# Reading an antibody interface on the Eoc1 disintegrin domain

The starting design is an antibody Fv that sits against loops of its target, the disintegrin domain of zinc metalloproteinase-disintegrin-like Eoc1 from Echis ocellatus.

Target: PPVCGNSLVEVGEDCDCGSPGYCRNPCCNAATCKLTPGSQCADGECCDQCRFTRAGTECRPARDECDKADLCTGQSAECPADQFQRN

Starting design: VH: QVQLVQSGAEVKKPGSSVKVSCKASGYNFEFSTMSWVRQAPGQGLEYLGIIIPLLGTANYNEKFKGRVTITADKSTSTAYMELSSLRSEDTAVYYCARSLVGGGGRSLRYDVWGQGTMVTVSS VL: DVVMTQSPLSLPVTLGQPASISCRSSQSLLDSNGNTELYWFQQRPGQSPRRLIYKVSNRASGVPDRFSGSGSGTDFTLKISRVEAEDVGVYYCMQGLEETDTFGQGTKLEIK

Structure prediction before any mutation:
Amino acid sequence: PPVCGNSLVEVGEDCDCGSPGYCRNPCCNAATCKLTPGSQCADGECCDQCRFTRAGTECRPARDECDKADLCTGQSAECPADQFQRN
Amino acid sequence: QVQLVQSGAEVKKPGSSVKVSCKASGYNFEFSTMSWVRQAPGQGLEYLGIIIPLLGTANYNEKFKGRVTITADKSTSTAYMELSSLRSEDTAVYYCARSLVGGGGRSLRYDVWGQGTMVTVSS
Amino acid sequence: DVVMTQSPLSLPVTLGQPASISCRSSQSLLDSNGNTELYWFQQRPGQSPRRLIYKVSNRASGVPDRFSGSGSGTDFTLKISRVEAEDVGVYYCMQGLEETDTFGQGTKLEIK
């Protein structure tokens, strides 16, 4: 079962910052494992000071001339991957 | 531009307290963190603690627990460090520094420092 | 607390020559996200510390490319490929993994 405070983000948690006395992440309420008021994200390549990085910001460079740099969507803290739309 | 501006130098007697301020500008103070670090004359850097302004929660170096209090005023974007029961060995330059932990793919850990506040403890 | 040990503590260098500073931690600095929480700072005489390198090898904005960082686990190195007069100062490594940030003792770089 999910356990808030074990430093692992589990099902039903927005974030996990460990115990309240050790949390230094302003985006995460360590007691509840929910984002702090006004925060959109707690971590991720497209998270900047608790808010989604602006859409269009490069988060992963192009690997060669035929590849495109990956860009933040403005709606997610994760940098999109080639297969992010497939399960 | 991001700036941290600290209060001026202080001369204190042993047994008293000092409160140093650090005013932040140019970034979202509330959704960040601020650390305090000191440096005794001719010595290295020593961490005192960190504040999360949004939550009002602070975490302290255990060496100073009980003597140091770190607070923040979100409305003025100002952090404060208060050290009580001062001793001569507390004579040091005290720095604030932005020190965000977490928050994604950008590192704002100790990336901006205040100018320092000299605190001299002498009889 | 994690102990950070630097060597050497004093580093006289001839202008234009390379310099290397070692930092060892008492435990691995790898966090649960795969980041290694090792930082380097420069403090010029009379100034506040300035961040040079974050997360082992990433140069901070405005830091010349003659500075580079490397290492893993518990062993880390800061290198200056060609020392310039403006590089005089004290260099500190720092770990940010544990709840109490700790710094190395400092390495004083001087031009001889």

No experiments stand behind these structures or binding outcomes; all are predictions. Numbering is sequential along each chain, and binder residues are marked VH or VL.

Target R24 lies against VH I50, I52 and V101, forms a salt bridge with VL D101 and hydrogen-bonds to the CDR-L3 backbone, with the like-charged VH R109 nearby. VH F31 rests on target G38 and C50, while the CDR-H3 backbone pairs with that of target A42 and G44. Each candidate is built on, and compared with, the best design so far: the incumbent.

## CDR-H2 and the light-chain loops

With VH L54I, does the binder hold onto the target any differently? Yes, it is predicted to hold on better. This CDR-H2 residue touches target T36 before and after, but VH L55 now reaches target N29, and VH G104 gains a backbone hydrogen bond with target E45. Isoleucine branches closer to the backbone, which may settle the surrounding packing. The swap joins the incumbent.

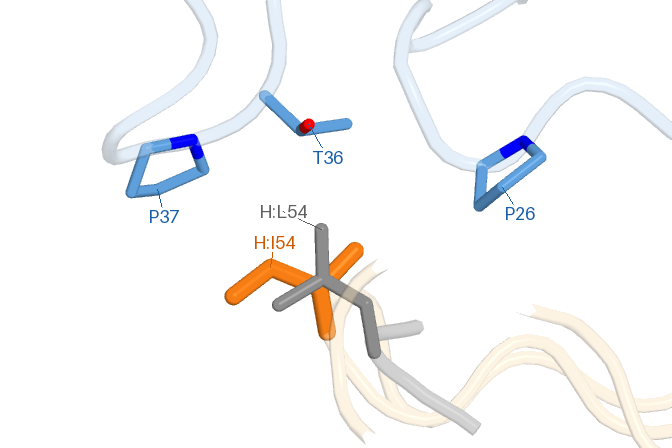
VH L54I near target P26, T36 and P37, with the old side chain gray, the new one orange and target residues blue. Only one of the repeated predictions is pictured each time, with dashes for its possible hydrogen bonds; the text counts only contacts that most of the models share.

Would VL S32G + VL E99Q improve our hit? No, the prediction is a setback. In the incumbent, VL S32 in CDR-L1 grazes target S7, while VL E99 in CDR-L3 lies against target G21 and Y22 and bonds through its backbone to target R24. The candidate cannot be placed reliably, so contacts cannot explain the loss, and neither swap can be singled out.

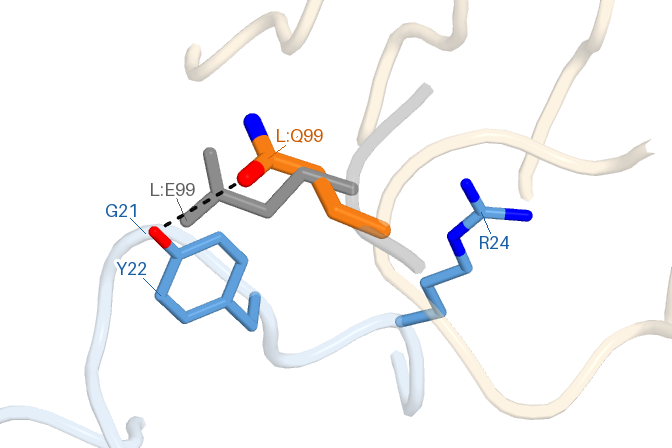
VL E99Q beside target G21, Y22 and R24.

## CDR-H3 and CDR-H1

Is binding lost with VH G104K? No, predicted binding is preserved. In CDR-H3, glycine's backbone hydrogen bond with target E45 gives way to lysine packing against that residue. Despite the opposite charges, no salt bridge appears, and the trade seems even. The incumbent stays.

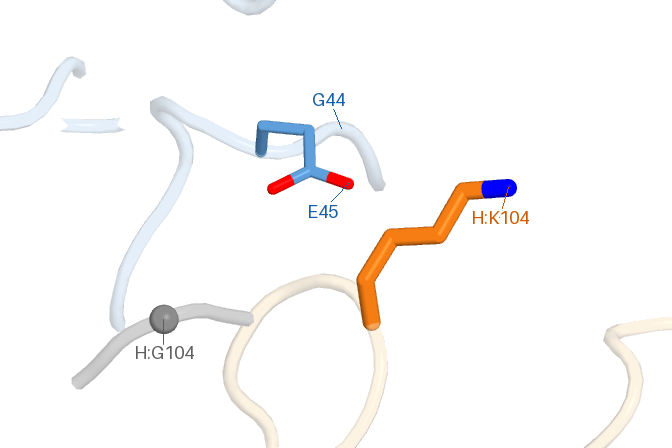
VH G104K near target G44 and E45, with the old binder laid onto the new pose.

Does VH F31E change the binder's hold? Yes, its modelled grip is far weaker. The CDR-H1 phenylalanine covers target G38 and C50, whereas the glutamate candidate finds no dependable placement. A glycine and a cysteine offer a ring somewhere to rest, but probably cannot repay the cost of burying a charge.

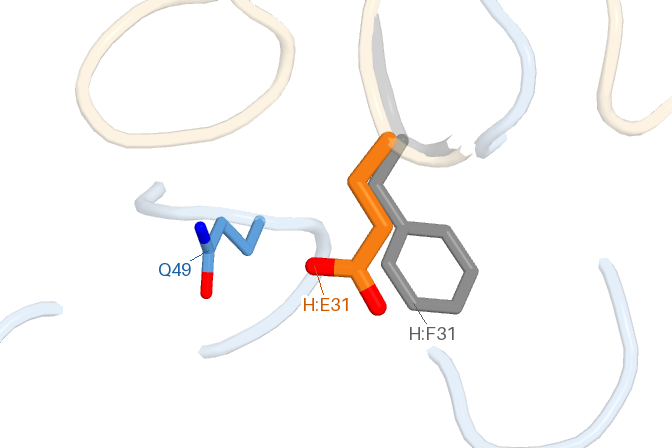
VH F31E near target Q49, with the old binder laid onto the new pose.

Would VH F31Y + VL E99Q improve on the incumbent? No, it is a predicted setback. The original residues touch target G38 and C50, and target G21, Y22 and R24, respectively; the new arrangement is too uncertain to read. Tyrosine's hydroxyl may suit the first patch poorly, but either swap could be responsible.

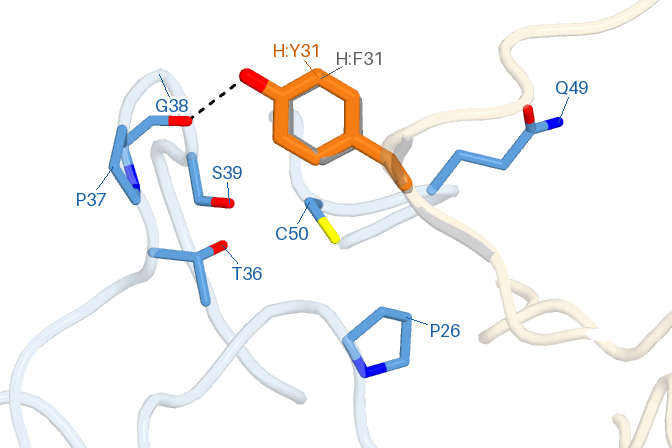
VH F31Y among target residues including G38, Q49 and C50.

Is binding lost with VH V101W? No, the prediction is a gain. Valine in CDR-H3 touches target N25 and C27 and pairs backbones with target Q49. Tryptophan keeps all this, reaches target P26, and adds hydrogen bonds to target N25 and the A42 backbone. Its broad ring, bearing an NH, plausibly suits this partly polar surface.

Nearby, VH G104 moves its hydrogen bond from target E45 to D43, and VH R106 bonds to the target E45 backbone. The incumbent now carries VH L54I + VH V101W.

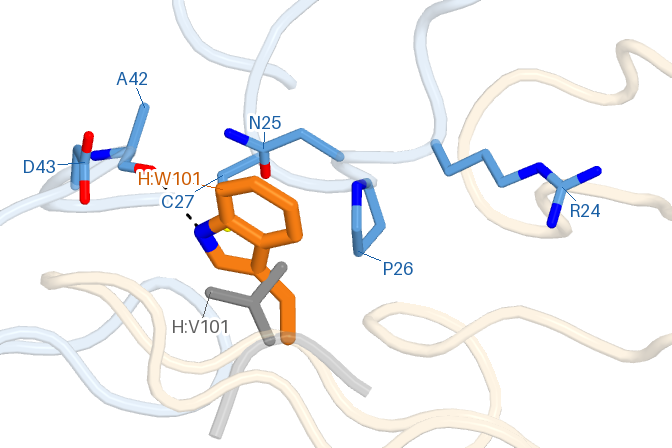
VH V101W among target R24, N25, P26, C27, A42 and D43.

## Around target G21 and Y22

With VH N59V, does the binder hold on any differently? Not really; the modelled hold is much as before. Asparagine in CDR-H2 skims target P20 and G21, and valine settles against that glycine. However, VH Y47 loses a hydrogen bond to target R24, perhaps offsetting the gain. The swap is not kept.

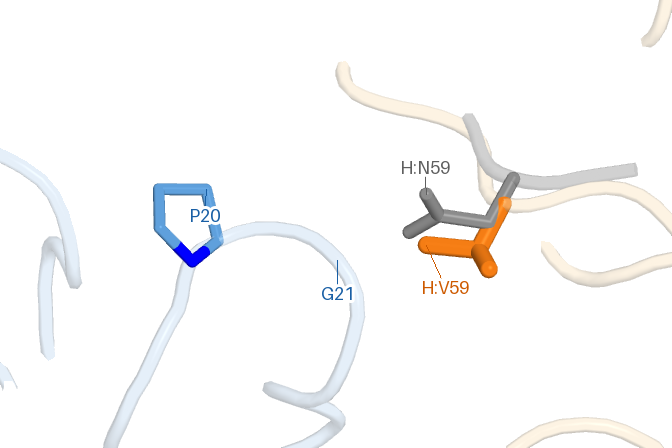
VH N59V beside target P20 and G21.

Would VL E98F improve our hit? No, it is predicted to be a lateral change. This CDR-L3 position exchanges a hydrogen bond to target Y22 for packing against it. Tyrosine offers both a hydroxyl and a ring, so either partner may serve. The incumbent stands.

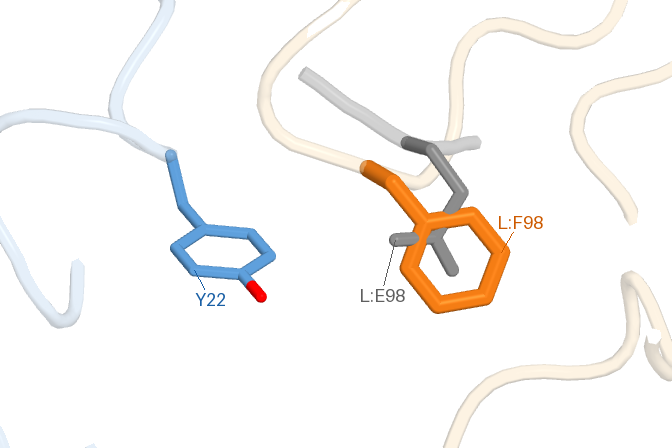
VL E98F beside target Y22.

Is binding lost with VL E99Q alone? No, it is expected to be preserved. Glutamine stops touching target G21, keeps the Y22 packing and the backbone bond to R24, and adds a hydrogen bond to Y22. The negative charge seems dispensable here, though the earlier pairs containing this swap lacked VH W101 and are not directly comparable. The incumbent is unchanged.

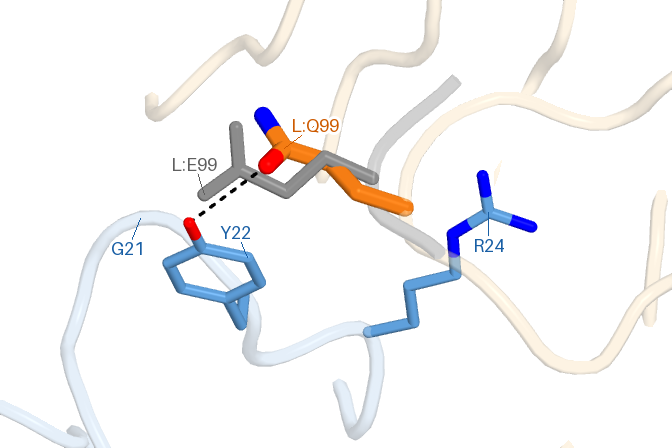
VL E99Q with target G21, Y22 and R24.

## Heavy-chain packing from target N25 to C50

Does VH L55T + VH W101S alter the binder's hold? Yes, the predicted hold is far weaker. Leucine lies against target N29 and T36, while threonine only brushes T36. Serine touches target R24 but gives up tryptophan's whole network, and neighbouring CDR-H3 hydrogen bonds rearrange. Losing the ring is a plausible cause, though this pair does not isolate it.

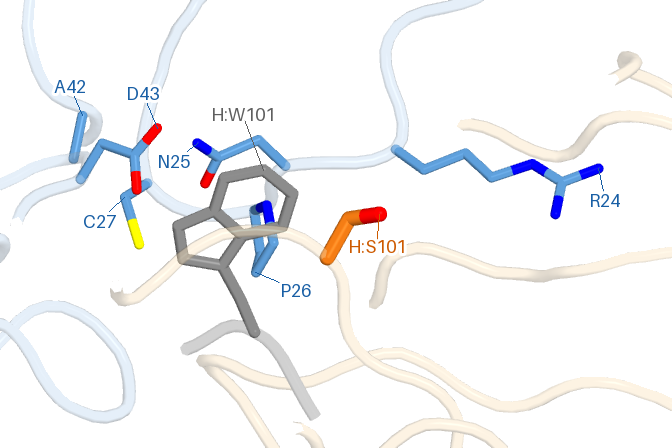
VH W101S among target R24, N25, P26, C27, A42 and D43.

Would VH L55S + VL E98S improve on the incumbent? No, the computed result is a sideways step, and neither swap is kept. VH S55 lets go of target N29 and T36, and VL S98 loses the hydrogen bond to target Y22, merely grazing R24. Both original side chains look replaceable, though new VH N59 contacts may compensate. This points toward VH W101S as the costlier swap in the previous candidate.

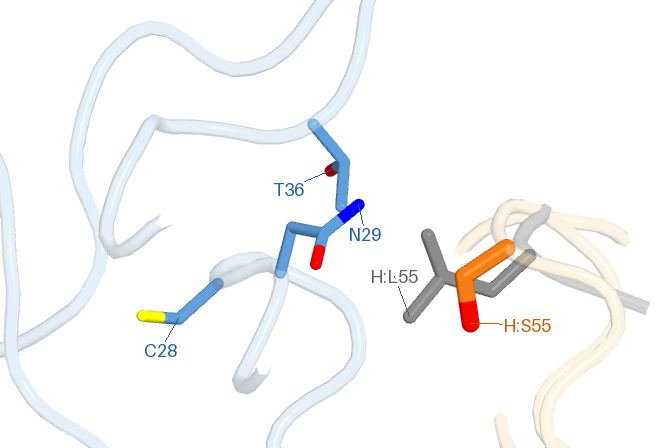
VH L55S near target C28, N29 and T36.

Is binding lost with VH F31N? Yes, predicted binding declines. Asparagine still touches target C50 but no longer covers G38, and contacts gained elsewhere do not make up the difference. Together with the glutamate result, this suggests that the patch prefers a broad, nonpolar side chain.

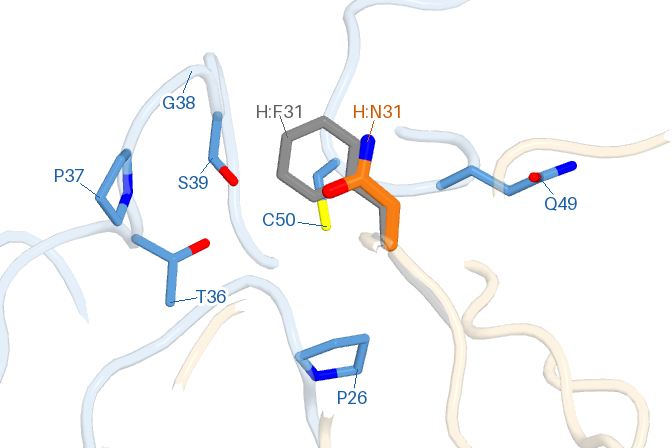
VH F31N among target residues including G38, Q49 and C50.

## The target's charged side chains

With VL D101W, does the binder hold on any differently? Yes, its modelled hold weakens. In CDR-L3, aspartate's salt bridge with target R24 becomes simple packing. The binder shifts, and VH Y47, I54 and L55 lose contacts. A bulky neutral ring seems a poor substitute for a compact countercharge.

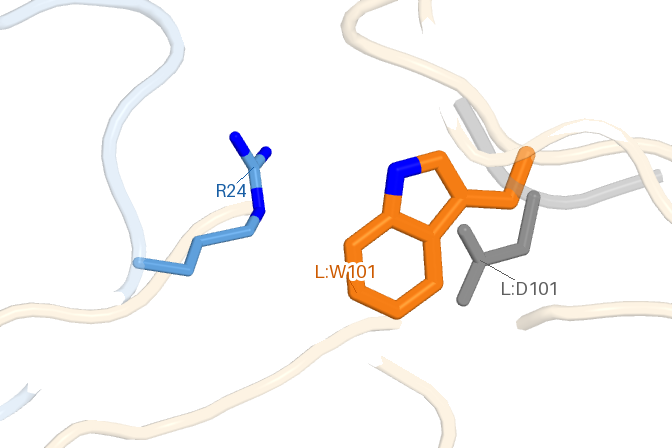
VL D101W beside target R24.

Would VH G102K + VL E99N improve our hit? Yes, a slight improvement is predicted. Glycine in CDR-H3 hardly reaches target C47 and D48, whereas lysine lies against D48, perhaps helped by opposite charge although no salt bridge appears. VL N99 releases target G21 but keeps the Y22 packing and the backbone bond to R24. Both swaps are carried forward, and neither can take the credit alone.

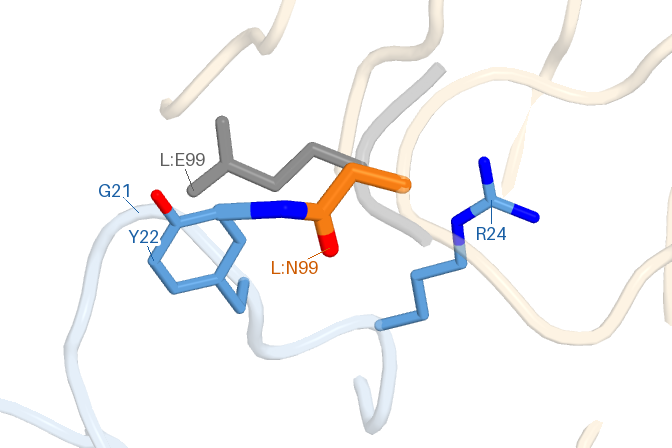
VL E99N beside target G21, Y22 and R24.

## The whole interface

The best design overall carries VH L54I + VH V101W + VH G102K + VL E99N. It is predicted to bind far better than the start, with moderate confidence in the modelled interface.

Final design: VH: QVQLVQSGAEVKKPGSSVKVSCKASGYNFEFSTMSWVRQAPGQGLEYLGIIIPILGTANYNEKFKGRVTITADKSTSTAYMELSSLRSEDTAVYYCARSLWKGGGRSLRYDVWGQGTMVTVSS VL: DVVMTQSPLSLPVTLGQPASISCRSSQSLLDSNGNTELYWFQQRPGQSPRRLIYKVSNRASGVPDRFSGSGSGTDFTLKISRVEAEDVGVYYCMQGLENTDTFGQGTKLEIK

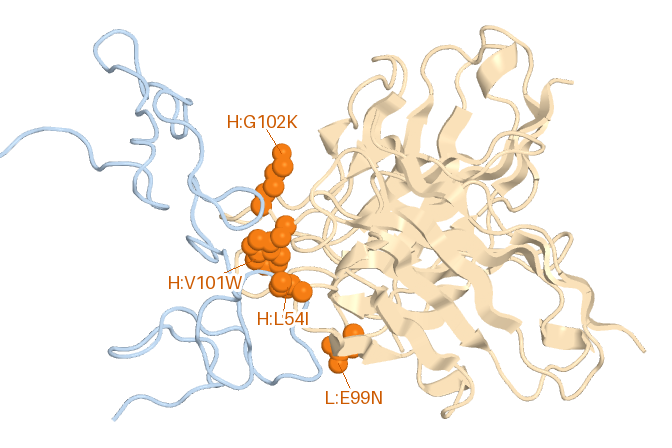
The final complex, with the target pale blue, the binder pale orange and side chains that differ from the start as orange spheres.

The predictions favor a large aromatic at VH 101 against target N25, P26 and C27, phenylalanine at VH 31 over target G38 and C50, and aspartate at VL 101 paired with target R24. They also prefer isoleucine to leucine at VH 54, and possibly lysine at VH 102 beside target D48. VH 55, 59 and 104 and VL 98 appear more forgiving, as does VL 99 with VH W101 present. They argue against charged or small polar residues at VH 31, shrinking VH 101, and trading the salt bridge to target R24 for bulk.